Researcher: The target is an antibiotic biosynthesis monooxygenase from Actinomycetota: MFARVSTYEIAGGRMDDAVKSFGSALEEIRKLEGFSEAFFLVDEEDDRATALTLWTNRASLEASRTTASRLRTTAANSVESAVVSAYEYEVAVHVVGSH

The starting design is an 83-residue minibinder: SNSKKNVLIPIPVEIPGGKPIFDIDVGEVSKKELEKMSDKELAEFLKKNMHQKLDLEEIMKKNPKLVLEKIRKAAIEALEELQ

Folding the sequences together gives this model.
């Protein structure tokens, strides 16, 4: 399992709009081969957000790069916000709740 | 002269501390232009055309020459794939 983590500075007062825009971007990304799940994490106090996408294999993670780059840049721009960083990882431990 | 065409390329680089993806607008820059840029010119180009606030100087801090060469190589490879 593989991950991409991207971080954002959200323009003041735009967090609700950012959740909508990035949510739509993630719905597009979920259509890609090997997509597993995604989270959009918000820190309203610091005007920061983090997107986490999970992929079943390295090939799927790599194949998603161009689409992910376009969608995160477009989503950030649509709410006058900025991409701070994007990093890729191998997932060493993944624990899910049984309930 | 003045290009208005954006060509956004995700450039993965393996460095100490992780595998950052740099979102770089290469526009109409050619492979030959990238090859001919000095390290200083390439760093300035990246600073102007990176679509993220990531501090390039902070990332390059320990080994700027190695990081820039990895970015140059990845950018050239990405441009060749667009052909």

What does the site look like?

Modeller: The target offers a helical face, including R65, T66, S69, R72 and T73, beside a strand region spanning A82 to Y89. Binder residues L8, P10, P12 and D23 meet the helix, while binder K19 to I21 and Q52 to L54 lie against the strand. Every gain, loss or tie discussed here is a computed estimate rather than a measurement, as is every structure.

Researcher: What do the binder changes L8N and K53D do?

Modeller: The variant underperforms the start in silico. In a binder loop, N8 replaces leucine's packing against target T73 with hydrogen bonds to target S69 and T73. In binder helix 3, D53 turns a salt bridge with target E9 into a meeting of negative charges, a plausible cost. Binder L54 also loses its backbone hydrogen bond to target V84.

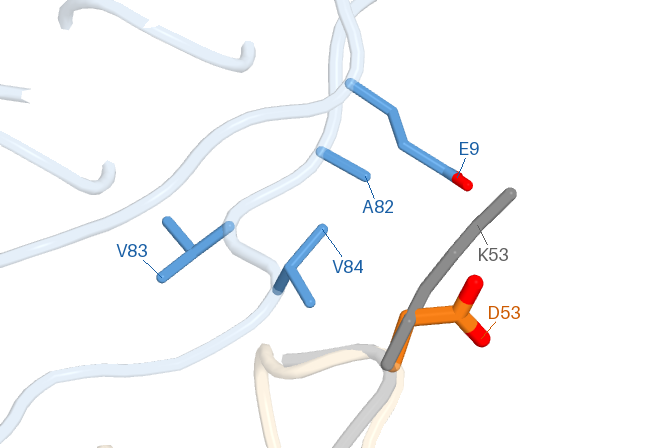
K53D is shown with the old side chain gray, the new one orange, and target E9, A82, V83 and V84 blue. Throughout, dashed lines are the polar contacts of just the one model drawn; the description keeps to bonds found in a majority of the models.

Researcher: And P10S, P20V and I21M?

Modeller: The predicted effect is negative against the start. On binder strand 2, V20 still rests on target Y87, and M21 keeps isoleucine's contacts while adding target R65. On strand 1, proline covers target R65, T66 and S69, but S10 reaches only R65, a loss that may outweigh the addition.

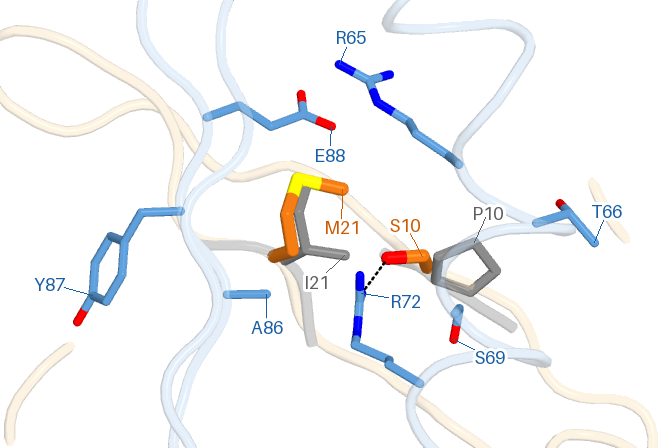
I21M and P10S appear with target R65, T66, S69, A86 and E88.

Researcher: How about P10R, P20A and Q52N?

Modeller: They underperform the start badly in silico, and the binder cannot be placed reliably. The original residues touch the target's helix, Y87 and V83, respectively. Arginine beside target R65 might be repelled, but the three changes cannot be separated.

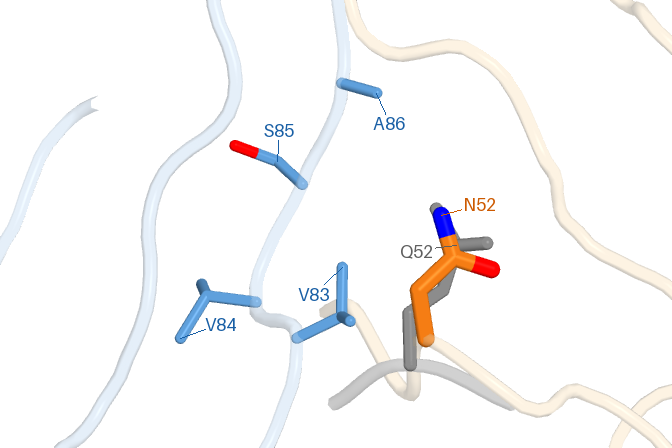
Q52N is overlaid on the earlier design's pose, beside target V83 to A86.

Researcher: What happens with L8P and L54K?

Modeller: This variant outperforms the start in silico and becomes the running best, carrying both changes forward. P8 retains the contact with target T73 and may stiffen its loop. In helix 3, K54 gives up leucine's backbone bond to target V84 and takes over the salt bridge to target E9 from binder K53, which also releases target A82 and V83. Binder Q52 spreads onto target V84 and S85, and binder D55 gains a hydrogen bond to target Y87. Either change could drive this rearrangement.

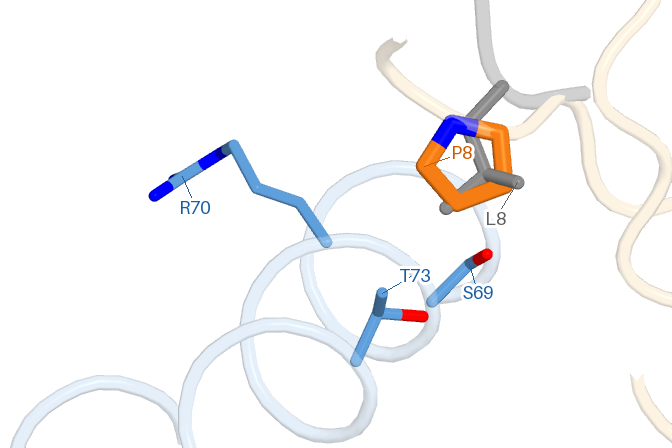
L8P is drawn with target S69, R70 and T73.

Researcher: What about adding I21P and I59L?

Modeller: The predicted effect is strongly negative, with no dependable pose. I21 lies against target A86 and E88 and shares a backbone hydrogen bond with A86. Proline lacks an amide hydrogen, so it may disrupt that strand pairing. I59, in helix 3, only grazes target Y87 beforehand.

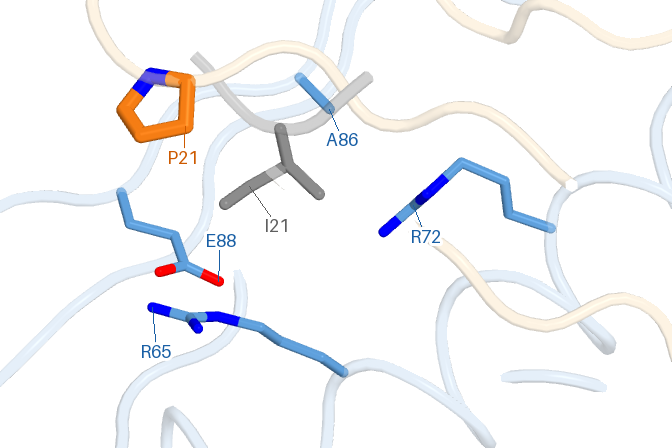
I21P appears among target R65, R72, A86 and E88.

Researcher: And K54S with I59F?

Modeller: In silico, the pair greatly underperforms the running best, and its placement is uncertain. Serine cannot keep lysine's salt bridge to target E9, and phenylalanine may crowd the space near target Y87, though neither explanation is tested alone.

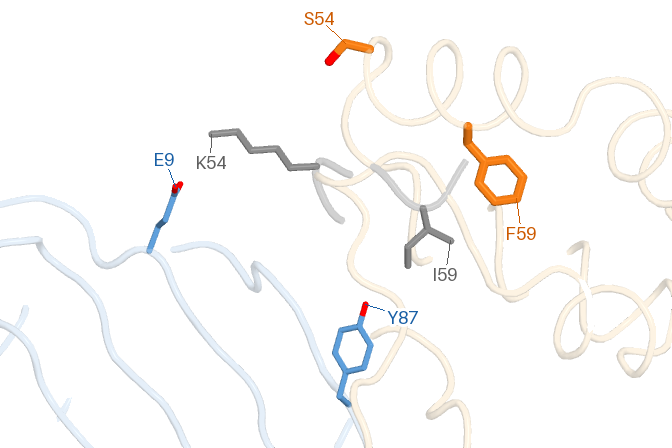
K54S and I59F are laid onto the earlier design's pose, with target E9 and Y87.

Researcher: How do P20S, I21L and Q52I fare?

Modeller: They underperform by a wide margin in silico. S20 and L21 preserve their predecessors' contacts, while loop residue I52 keeps target V83 and V84 but drops S85. Binder K53 recovers its starting contacts, and binder D55 leaves target Y87. Reduced coverage of S85 and Y87 may matter, but the contacts hardly explain so large a fall.

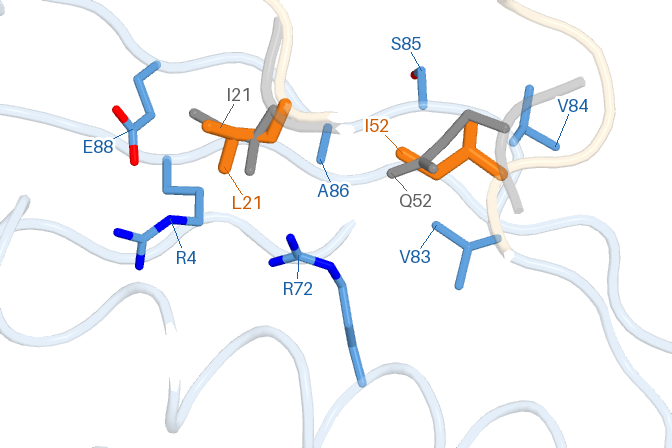
I21L and Q52I are shown with target V83 to A86 and E88.

Researcher: What comes of P8G, P20K and Q52N?

Modeller: A large negative predicted effect. G8 loses target T73 and merely brushes S69, while the shorter N52 only skims the target strand. K20 adds a hydrogen bond to target Y87, which also gains binder I15 but loses binder D55. Binder K19 forms a salt bridge with target E62. Looser packing in both loops may outweigh these gains.

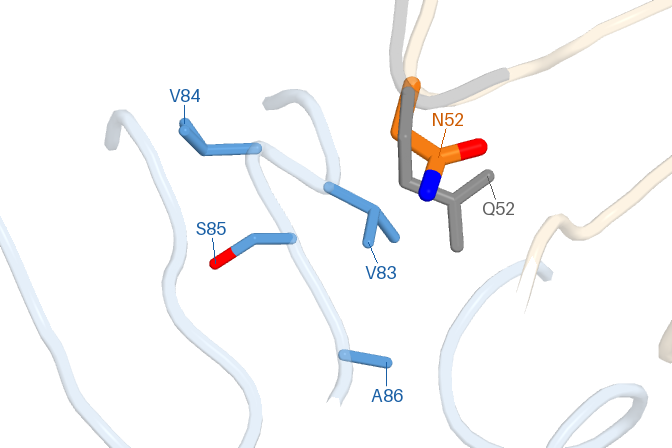
Q52N is pictured beside target V83, V84, S85 and A86.

Researcher: And K19F with Q52V?

Modeller: That variant underperforms severely in silico, without a trustworthy pose. Beforehand, K19 pairs its backbone with target E88 but sits near the positive target R58, and Q52 covers target V83 to S85. Any relief from removing the charge is apparently not enough; both positions may prefer long, polar side chains.

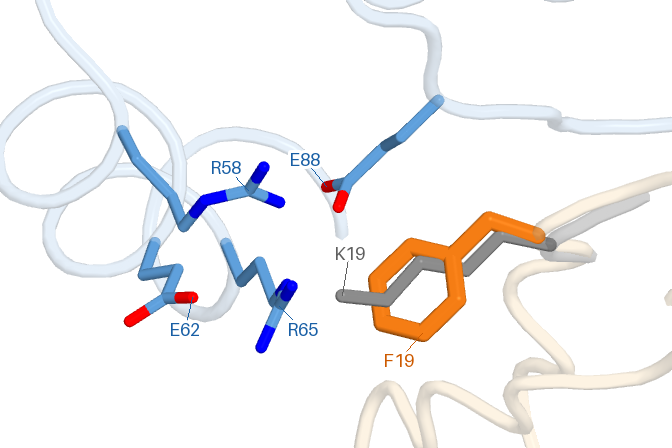
K19F appears with target R58, E62, R65 and E88.

Researcher: What about P10D and D23E?

Modeller: Their predicted effect is sharply negative, and the new contacts are unresolved. D23, on strand 2, forms a hydrogen bond with target S69 and a salt bridge with target R72. Glutamate keeps the charge but may overreach, while D10 puts a charge where proline's ring fits against the target helix.

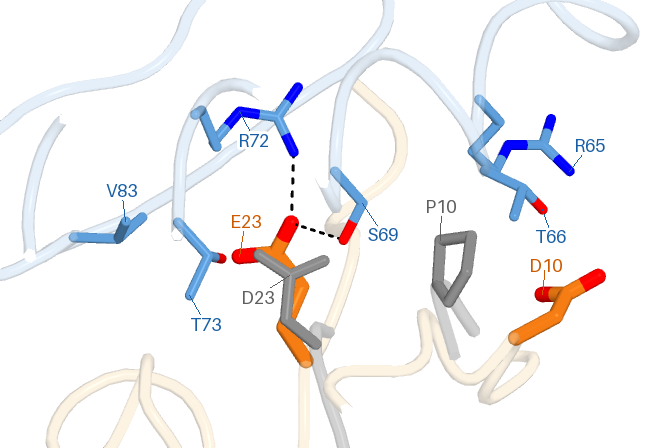
D23E and P10D are drawn with target R65, T66, S69 and R72.

Researcher: How do P20A, D25K and D55Q compare?

Modeller: The predicted effect is positive, and all three join the running best. A20 still touches target Y87. Q55 trades aspartate's hydrogen bond to Y87 for one to the target A86 backbone, and lies against target S85 and Y87. Binder loop position 25 has no lasting target contact before or after. Elsewhere, binder I15, K19 and H51 gain target Y87, E62 and A82, respectively; K19 leaves target R58, and binder Q52 loses target S85. Glutamine's longer reach may suit this strand, but the credit belongs to the set.

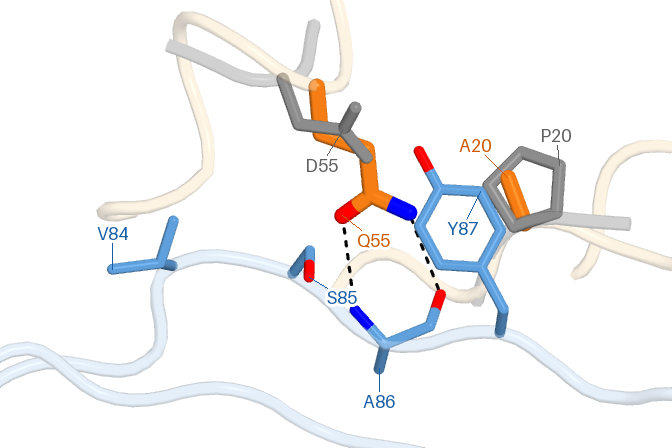
D55Q and P20A are shown alongside target V84 to Y87.

Researcher: And P12Q with A20Y?

Modeller: They heavily underperform the new running best in silico, leaving no reliable placement. P12, on strand 1, sits against target R65, and A20 against target Y87. Larger side chains may not fit those spaces.

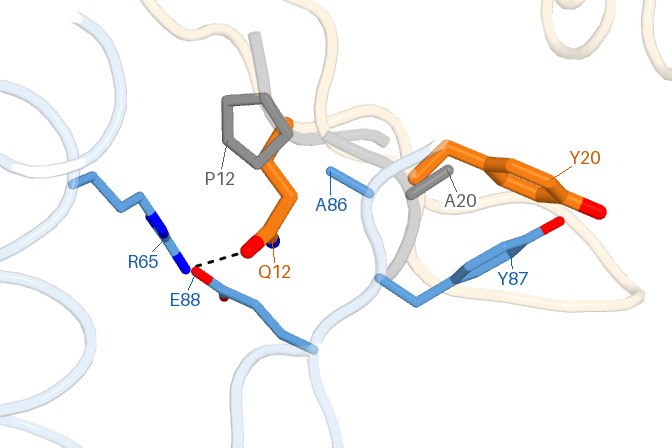
A20Y and P12Q appear with target R65, A86, Y87 and E88.

Researcher: What do K47R and H51N do?

Modeller: The predicted effect is about neutral, so neither is kept. Position 47, in binder helix 2, makes no persistent target contact with either side chain. In the loop, N51 touches target A82 as histidine does.

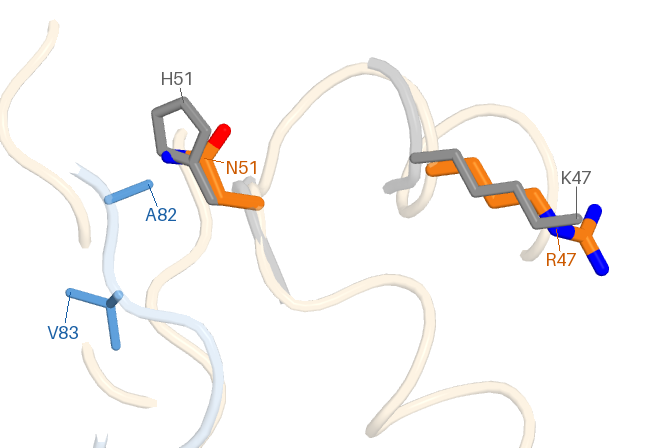
H51N and K47R are pictured with target A82 and V83.

Researcher: And H51N with V67T?

Modeller: Here the predicted effect is strongly negative. N51 leaves target A82 and only grazes T73 and V83, although binder P8 gains target R70 and binder I59 settles against target Y87. Position 67, in binder helix 4, has no steady hold on the target either way. Since H51N is tolerated alongside K47R, the polar threonine may be disturbing the binder's own packing.

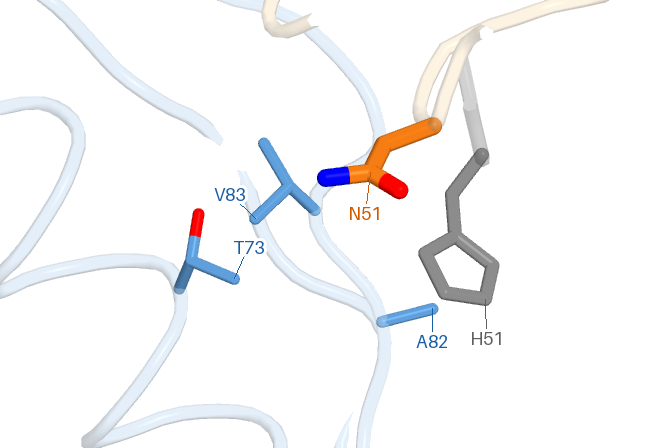
H51N is drawn with target T73, A82 and V83.

Researcher: How about P12A, A43I and H51N?

Modeller: In silico, this variant roughly ties the running best, which stays. A12 keeps proline's contact with target R65, and N51 keeps target A82. Position 43, in binder helix 2, remains without a stable target partner.

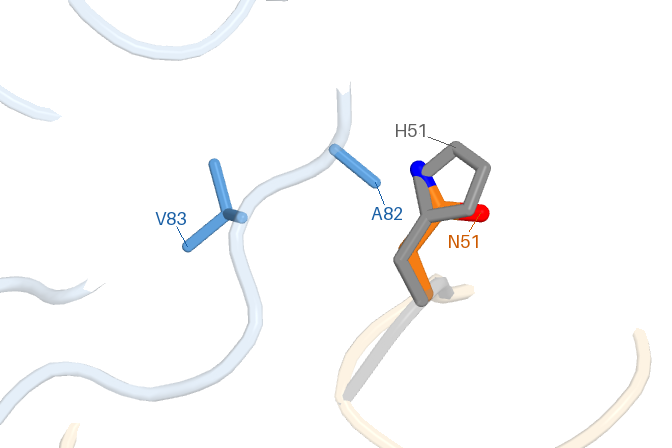
H51N appears beside target A82 and V83.

Researcher: And just P12A with H51N?

Modeller: The predicted effect is again about neutral, and neither is adopted. A12 still meets target R65, while N51 only brushes target A82 and V83. This suggests that close packing on A82 is dispensable, and that A43I makes little difference.

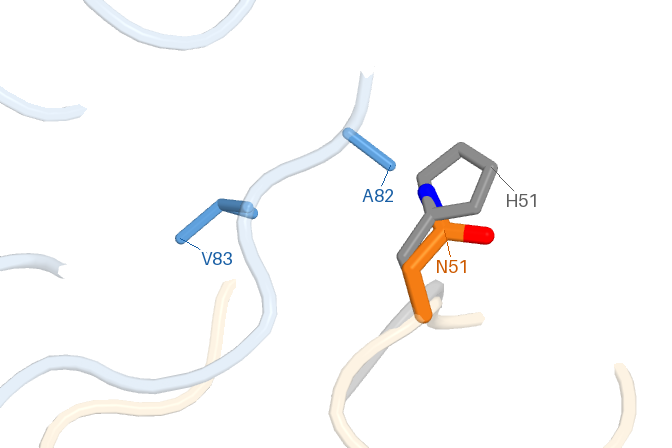
H51N is shown with target A82 and V83.

Researcher: What about A20F with D23R?

Modeller: The pair drastically underperforms the running best in silico, with no credible pose. Binder R23 replaces the aspartate that bonds to target S69 and R72, bringing a positive charge that R72 probably repels. F20, like tyrosine, may be too bulky where alanine meets target Y87. Neither change is kept.

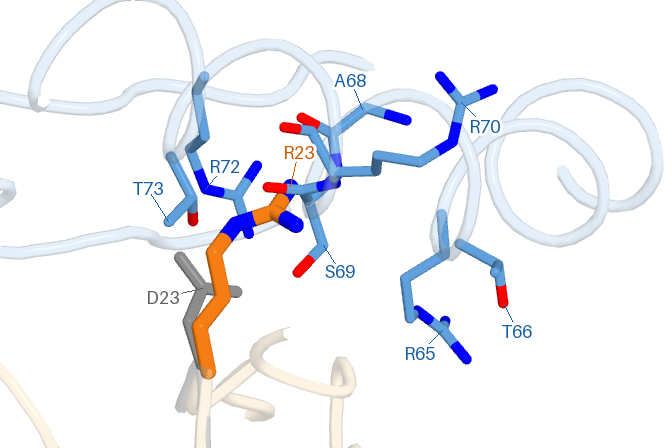
D23R is overlaid on the earlier design's pose, with target R65, S69, R72 and T73.

Researcher: Which design is best overall?

Modeller: The one carrying L8P, P20A, D25K, L54K and D55Q. It far outperforms the start in silico, with a confidently predicted interface. Its sequence is: SNSKKNVPIPIPVEIPGGKAIFDIKVGEVSKKELEKMSDKELAEFLKKNMHQKKQLEEIMKKNPKLVLEKIRKAAIEALEELQ

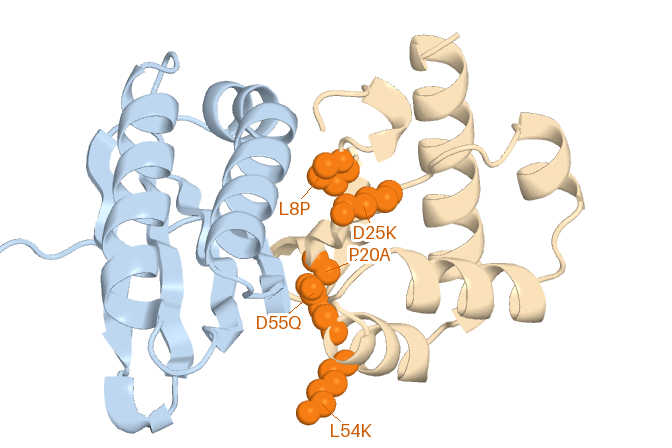
The final complex shows the target in pale blue and the binder in pale orange, with side chains that differ from the start as orange spheres.

Researcher: What does this target want from a binder?

Modeller: The predictions favor a binder strand whose K19 and I21 pair backbones with target E88 and A86, with K19 also bridging to target E62. On the target helix, they favor compact packing from binder P8, P10 and proline or alanine at 12, plus a short acid at 23 for target S69 and R72. Along the target strand, they favor glutamines at binder 52 and 55, with I15 and a small A20 against target Y87. Binder K54 is retained, although its salt bridge is not among the final interface contacts.

They disfavor proline at binder 21, aromatics at 19 or 20, charges at 10, longer or positive side chains at 23, and threonine at 67. Each of these lessons is an inference from changes made in combination.